The target is a bacterial protein annotated as "membrane fusogenic activity", possibly a single domain of it.

Target sequence: MASVAEFIELRESIEALAGQITLSVKNKAVQDSKDRLEEANRKLETLKSMVASDVQVIVADRLSRQLTGLSAKVETMAAKKPARKTAAKKKEPGATG

Starting nanobody, numbered sequentially along the chain: QVQLQESGGGLVQAGGSLRLSCAASGSVSSSDYMGWYRQAPGKQREFVAISSGGFTLEAGSVKGRFTISRDNAKNTVYLQMNSLEPEDTAVYYCNVIIDDEAYWGQGTQVTVSA

Predicted starting complex, target first:
């Protein structure tokens, strides 16, 4: 059985990743955003397996919704950023956020 | 104010199934939490399962054997318990969370005999 301390540590780690994803999205760093989101989702699944109280249920739901929202932002950002592998002529880089 | 009434408990042999129901009177929205905890004699109350809108969570100890479902039109949550083991013997409590406030039923006894 996981302890309350382990639950809190994992919650804090996921919250830190969510902040890092937010910054990475603002900086238009598509791959960094995707990598951090994947890690955050793996940690969220571990956190869900530890839930043992109503407080922990509410935390798990809130983090799940937060990561779903970040996932949508990462997908939108990634869809706007053009691939750099097209030959030549392109003009734009850069997706807008 | 919400009042909760559990039903469906009883005595069953190991390997059997039971379905618990909890009907809520009062205003419960589909985005509020409805679920189940259980408490065996001499043990702490243990989370079993909860459902809210698009979020569903079942404790690892019952995953694959217990399924939570909900009929929002009747304000009722169900717990389908399959492959019951003697270790599932407990009083099962309905749990509703509205605006971060918890409401609890009086409990229904489930006893699983070997």
């Amino acid at each position: 059985m996981a302890s309350v301390a382990e639950f809190i540590e994992l919650r804090e780690s996921i919250e830190a990743l969510a902040g890092q994803i937010t910054l990475s999205v603002k900086n238009k760093a598509v791959q960094d955003s995707k990598d951090r989101l994947e890690e955050a989702n793996r940690k969220l699944e571990t956190l869900k397996s530890m839930v043992a109280s109503d407080v922990q249920v509410i935390v798990a739901d809130r983090l799940s919704r937060q990561l779903t929202g970040l996932s949508a932002k990462v997908e939108t950002m990634a869809a706007k950023k053009p691939a750099r592998k097209t030959a030549a002529k392109k003009k734009e880089p850069g997706a807008t956020g | 104010q919400v009042q909760l009434q559990e039903s469906g408990g009883g005595l069953v042999q190991a390997g059997g199934s039971l379905r618990l129901s909890c009907a809520a009177s009062g205003s419960v929205s589909s985005s509020d939490y409805m679920g189940w905890y259980r408490q065996a004699p001499g043990k702490q109350r243990e989370f079993v399962a909860i459902s809210s809108g698009g979020f569903t969570l079942e404790a690892g100890s019952v995953k694959g054997r217990f399924t939570i479902s909900r009929d929002n039109a009747k304000n009722t949550v169900y717990l389908q318990m399959n492959s019951l083991e003697p270790e599932d013997t407990a009083v099962y409590y309905c749990n509703v969370i509205i605006d971060d406030e918890a409401y609890w039923g009086q409990g229904t006894q489930v006893t699983v005999s070997a």

Every structure and every change in binding here comes from computation, not measurement.

The first candidate makes two substitutions in the nanobody: Ser52 to Arg in CDR2 and Asp100 to Glu in CDR3. Ser52 only grazes the target's Arg65, and Asp100 makes similarly faint contact with its Ile58 and Arg62. The pair is predicted to strengthen binding, and this design becomes the current lead. Arg52 forms a salt bridge with the target's Asp61, despite sitting near the positive Arg65, while Glu100 just brushes Ile58. The bridge is a plausible explanation, though this candidate cannot separate the two effects.

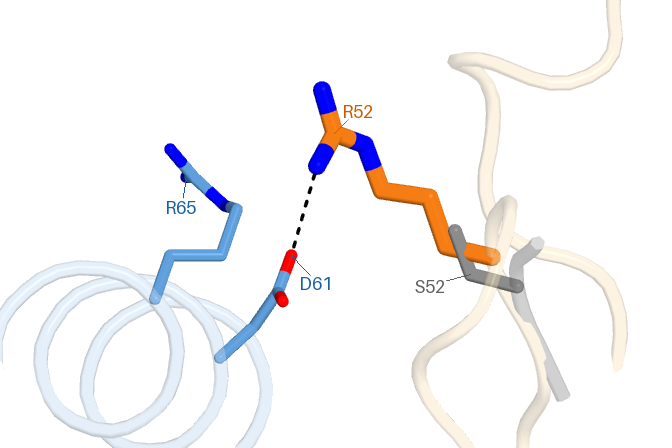
Ser52 to Arg, with the old side chain in gray, the new one in orange, and the target's Asp61 and Arg65 in blue. Here and below, any dashes link polar atoms that lie close in one sampled model; some don't hold up in repeat predictions, and the text doesn't count them.

Next comes Tyr33 to Trp in CDR1. The tyrosine lies against the target's Val57, Ile58 and Asp61, and hydrogen bonds to that aspartate. Computed binding drops sharply, and the substitution is discarded. The variant cannot be placed reliably on the target, so its contacts are unknown. Tryptophan may be too bulky here, and it lacks the tyrosine's hydroxyl.

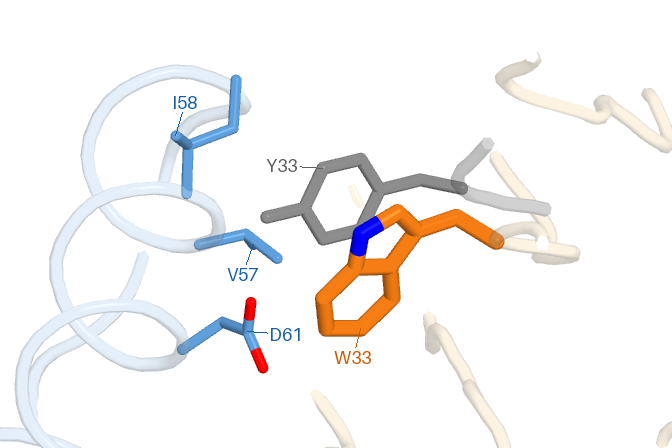
Tyr33 to Trp beside the target's Val57, Ile58 and Asp61.

Arg52 to His changes the CDR2 residue that pairs with the target's Asp61 and sits close to Arg65. This candidate scores below the current lead, so arginine stays. His52 hydrogen bonds to both target residues, and its backbone also bonds to Arg65. Histidine is mostly neutral, which suggests that these bonds are worth less than a full positive charge beside Asp61.

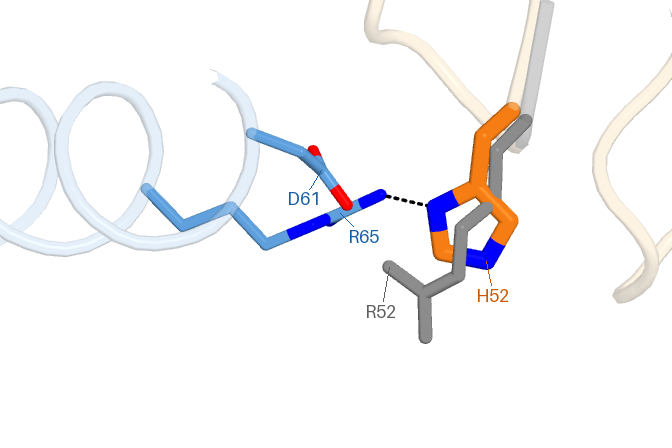
Arg52 to His, with Asp61 and Arg65 of the target.

One position along in CDR2, Gly53 to Ile adds a side chain where the nanobody has no consistent contact with the target. The result is expected to be a stronger binder and takes over as the current lead. Ile53 makes no lasting contact either, so the contacts do not explain the gain. Replacing flexible glycine with a branched residue might steady the loop.

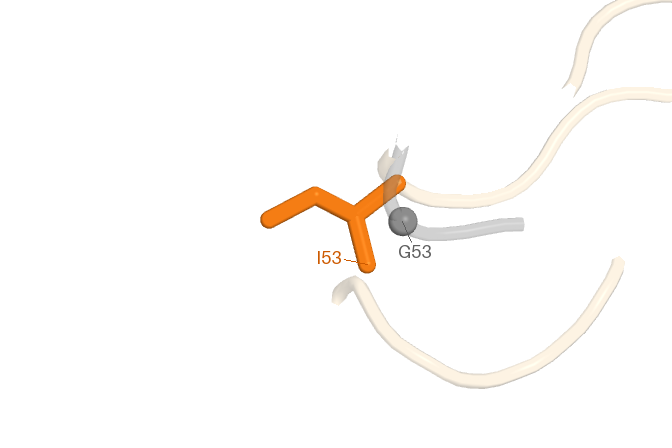
Gly53 to Ile, with no target residue near enough to draw.

In CDR3, Glu100 to Lys reverses the charge of a side chain that, in the current lead, rests against the target's Ile58. Predicted binding is about the same, and glutamate is kept. Lys100 touches Ile58 only lightly. The sign of the charge appears to matter little here, which is reasonable beside a nonpolar partner.

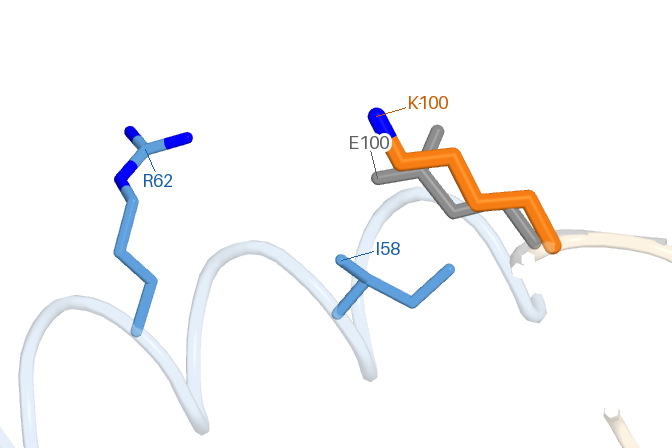
Glu100 to Lys near the target's Ile58 and Arg62.

Asn95 to Asp alters a CDR3 residue that hydrogen bonds to the target's Asp54. Computed binding holds roughly level, and the current lead is unchanged. Asp95 gives up the bond and puts a negative charge near Asp54. Both effects would normally be unfavorable, so the contacts leave this tolerance unexplained.

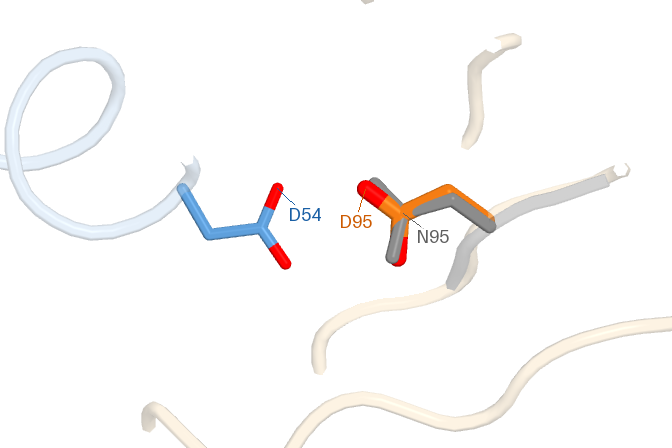
Asn95 to Asp next to the target's Asp54.

Another candidate combines Tyr33 to Ile in CDR1 with Leu57 to Trp in CDR2. Tyr33 covers the target's Val57, Ile58 and Asp61 and bonds to Asp61, while Leu57 meets the target's Lys48 and Val51. The modelled interface deteriorates, and neither substitution is kept.

Trp57 retains the leucine's partners, but Ile33 loses Ile58 and the hydrogen bond. The nanobody's Tyr37 also loses its contact with the target's Ser53 and its hydrogen bonds to Asp54. In exchange, the nanobody's Ser31 backbone and Arg52 engage Arg65, and its Phe47 forms a backbone hydrogen bond with the target's Ala52. The losses around the tyrosines probably outweigh these gains, though neither substitution can be blamed alone.

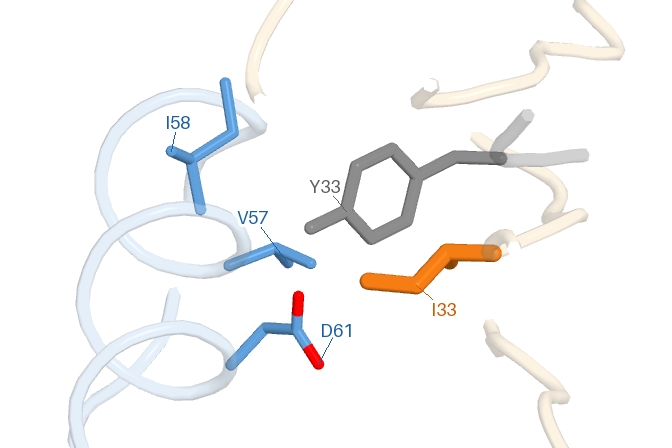
Tyr33 to Ile against the target's Val57, Ile58 and Asp61.

Ile50 to Val and Ile53 to Val shorten two CDR2 side chains together. Ile50 leans on the target's Val57, whereas Ile53 has no regular partner. The candidate scores about level with the current lead, which keeps its isoleucines. Val50 still reaches Val57, the Val53 backbone hydrogen bonds to the target's Arg65, and the nanobody's Tyr37 no longer packs against Asp54. These may all be minor effects, or they may cancel.

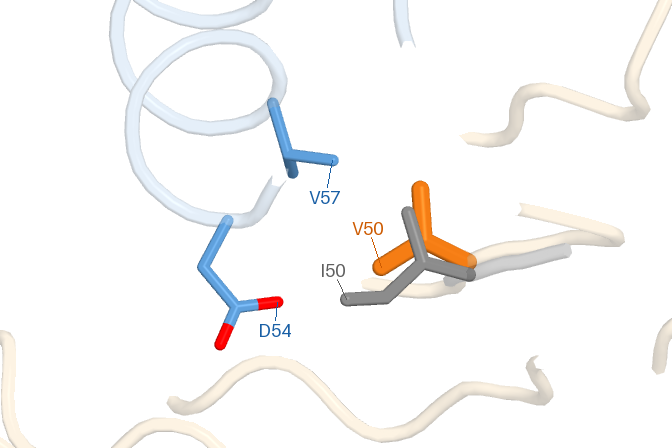
Ile50 to Val, shown with the target's Asp54 and Val57.

Thr56 to Ile, also in CDR2, replaces a small polar residue that does not consistently touch the target. There is no appreciable change in predicted binding, and threonine remains. Ile56 finds no stable partner either, so its extra hydrophobic surface presumably goes unused.

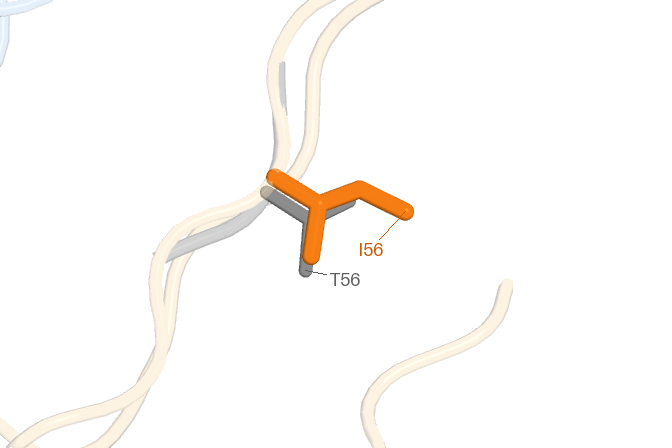
Thr56 to Ile, with no target residue within drawing range.

Tyr33 to Trp now returns, this time in a nanobody carrying Ile53. The tyrosine still sits on the target's Val57, Ile58 and Asp61, with its hydrogen bond to Asp61. The substitution is predicted to weaken binding greatly and is dropped. Once more, no trustworthy bound arrangement emerges. The repeat suggests that this site depends on tyrosine's size, its hydroxyl, or both.

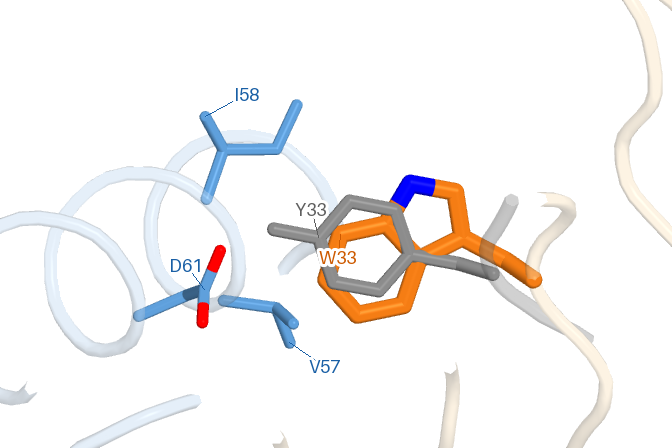
Tyr33 to Trp among target residues Val57, Ile58 and Asp61.

Arg52 to Phe puts an aromatic ring in place of the CDR2 side chain that bridges to the target's Asp61 near Arg65. This candidate scores far below the current lead and is set aside. Its position on the target is too uncertain for contacts to be read. Phenylalanine can offer neither a salt bridge nor a side-chain hydrogen bond, which likely makes it a poor match for this charged patch.

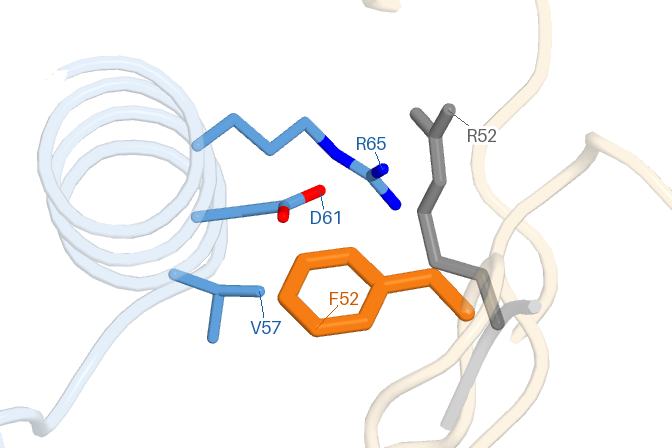
Arg52 to Phe, laid onto the earlier design's pose, with the target's Val57, Asp61 and Arg65.

Ile97 to Tyr enlarges a CDR3 residue that sits against the target's Asp54. The modelled interface deteriorates badly, so isoleucine is retained. Tyr97 contacts the target's Ile58 instead. Meanwhile, the nanobody's Asn95 loses its hydrogen bond to Asp54, and its Tyr37 lets go of the target's Ser53 and the Asp54 backbone. The larger ring seems to disturb the whole group of residues gathered around that aspartate.

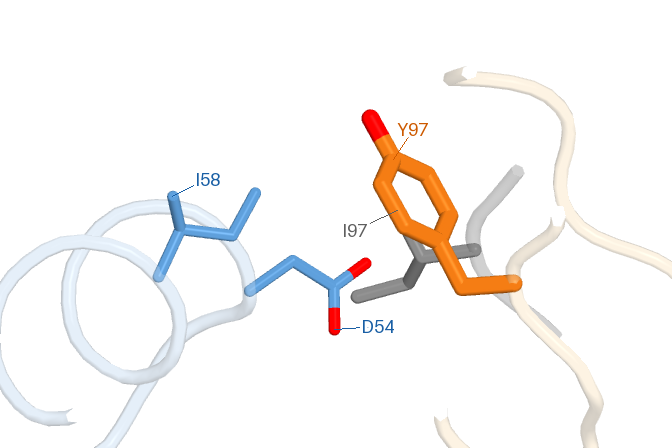
Ile97 to Tyr alongside the target's Asp54 and Ile58.

Arg52 to Glu flips the charge that pairs with the target's Asp61 and lies near its Arg65. The variant is expected to be a much weaker binder and goes no further. Glu52 forms a salt bridge with Arg65 but now faces a like charge in Asp61, the mirror image of arginine's situation. Together with the histidine and phenylalanine results, this implies that complementing Asp61 is what counts most at this position.

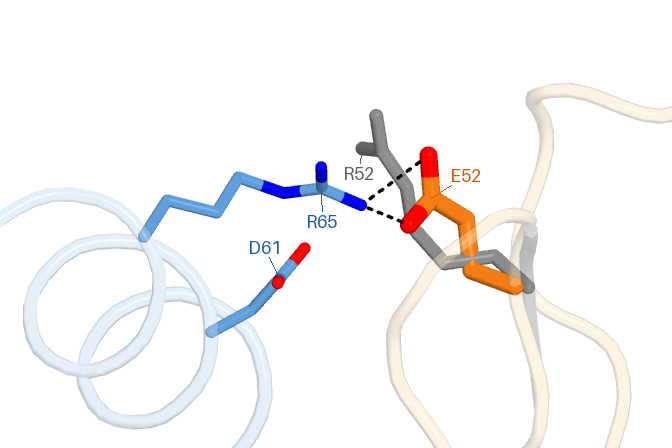
Arg52 to Glu with the target's Asp61 and Arg65.

Phe55 to Tyr adds a hydroxyl to a CDR2 ring that lies across the target's Ala60, Asp61 and Ser64. Computed binding falls steeply, and phenylalanine stays. The prediction does not settle on a dependable complex, so any explanation is tentative. The ring may fit too closely against the target helix to accept an extra polar group.

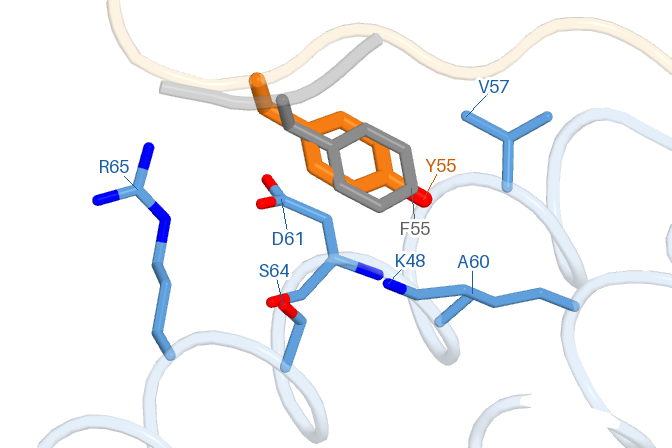
Phe55 to Tyr with target residues Lys48, Val57, Ala60, Asp61, Ser64 and Arg65.

Back in CDR3, Ala102 to Arg lengthens a residue that only just reaches the target's Asp54. This is predicted to weaken binding severely, and it is not adopted. Arg102 does pack against Asp54 and form a salt bridge with it. However, the nanobody's Asn95 loses its bond to that aspartate, and Glu100 comes away from the target's Ile58. Making room for arginine apparently costs more than the bridge returns.

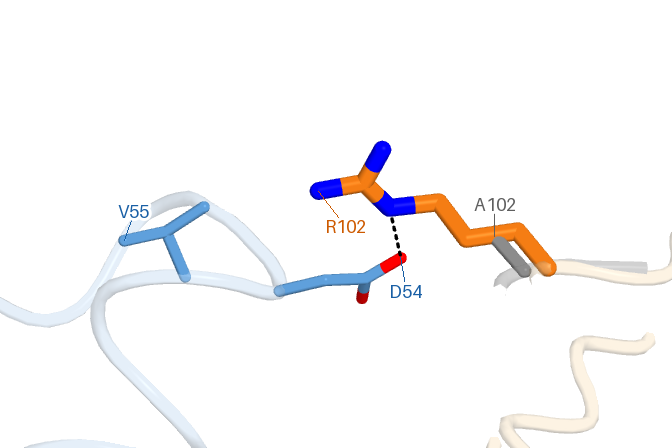
Ala102 to Arg near the target's Asp54 and Val55.

Glu58 to Tyr changes a nanobody CDR2 residue with no persistent target contact. Computed binding goes up, making this candidate the current lead. Tyr58 has no steady partner on the target either, so direct contacts cannot account for the result. An indirect effect on the loop, or the removal of a negative charge, is possible.

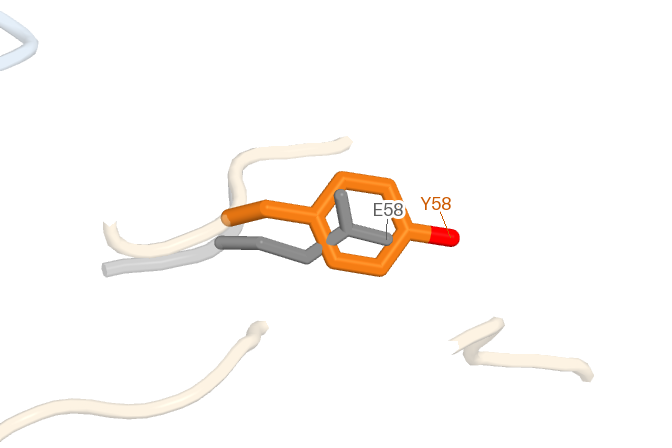
Glu58 to Tyr, with no target residue close enough to appear.

Phe55 to Ile in CDR2 arrives together with Glu100 to Tyr in CDR3. Phe55 spans the target's Ala60, Asp61 and Ser64, and Glu100 rests on its Ile58. The combination is expected to bind far more weakly, and both substitutions are discarded. Ile55 keeps only Asp61, Tyr100 maintains the Ile58 contact, and the nanobody's Leu57 picks up the target's Val57. Reduced coverage of the helix at position 55 is a likely cause, although Tyr100 may contribute.

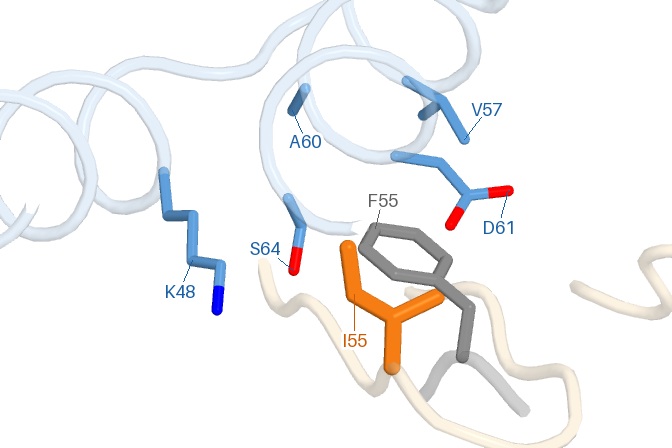
Phe55 to Ile with the target's Lys48, Val57, Ala60, Asp61 and Ser64.

Phe55 to Tyr comes up again, now with Tyr58 present in the nanobody. As before, the phenylalanine contacts the target's Ala60, Asp61 and Ser64. The candidate scores far below the current lead and is rejected, but this time its contacts can be read. Tyr55 hydrogen bonds to the target backbone at Val57 and Asp61 and still lies against Ala60 and Asp61, while Ser64 is lost. The new bonds may not repay the cost of shifting the ring and stripping water from its hydroxyl.

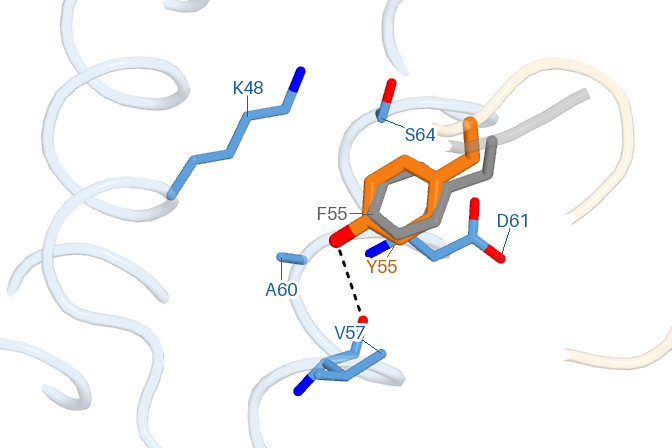
Phe55 to Tyr beside Lys48, Val57, Ala60, Asp61 and Ser64 of the target.

Ala102 to Ser adds a hydroxyl to the CDR3 alanine that skims the target's Asp54. The modelled interface improves, and the substitution joins the current lead. Ser102 hydrogen bonds to Asp54 without the losses elsewhere that accompany arginine. A small donor seems able to reach the aspartate while leaving its neighbors in place.

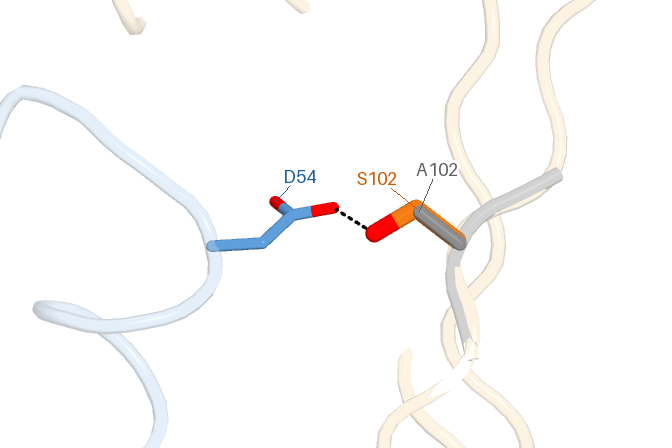
Ala102 to Ser with the target's Asp54.

That candidate is the best design overall. It carries Ser52 to Arg, Gly53 to Ile, Glu58 to Tyr, Asp100 to Glu and Ala102 to Ser. Its interface is modelled with confidence, and it is predicted to bind much more strongly than the starting nanobody.

Final sequence: QVQLQESGGGLVQAGGSLRLSCAASGSVSSSDYMGWYRQAPGKQREFVAISRIGFTLYAGSVKGRFTISRDNAKNTVYLQMNSLEPEDTAVYYCNVIIDEESYWGQGTQVTVSA

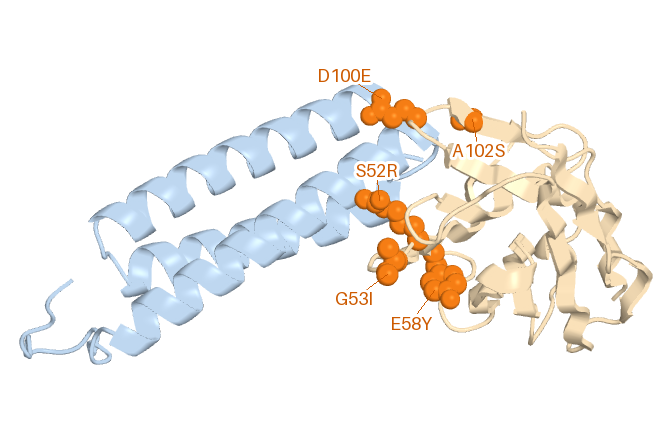
The whole final complex, with the target in pale blue, the nanobody in pale orange, and side chains that differ from the start as orange spheres.

The predictions favor a binder that satisfies the target's Asp54 and Asp61 while covering the nonpolar helix surface around them. At Asp61, they prefer the nanobody's Tyr33 for packing and hydrogen bonding, Arg52 for positive charge, and Phe55 for a plain aromatic ring that also reaches Ala60 and Ser64. At Asp54, they favor the compact Ile97 and a small hydrogen bond donor, Ser102, alongside the framework's Tyr37. Asn95 bonds there too, although aspartate is tolerated in its place.

The nanobody's Phe47, Ile50 and Leu57 supply hydrophobic packing over the target's Lys48, Val51, Ala52 and Val57, though none is varied on its own. Its Ile53 and Tyr58 improve predicted binding for reasons the contacts do not reveal, while positions 56 and 100 show some freedom.

The things to avoid are bulkier side chains at nanobody positions 33, 97 and 102, a neutral or negative residue in place of Arg52, and a hydroxyl on Phe55. In these predictions, a new salt bridge or hydrogen bond is most useful when it leaves the surrounding contacts intact.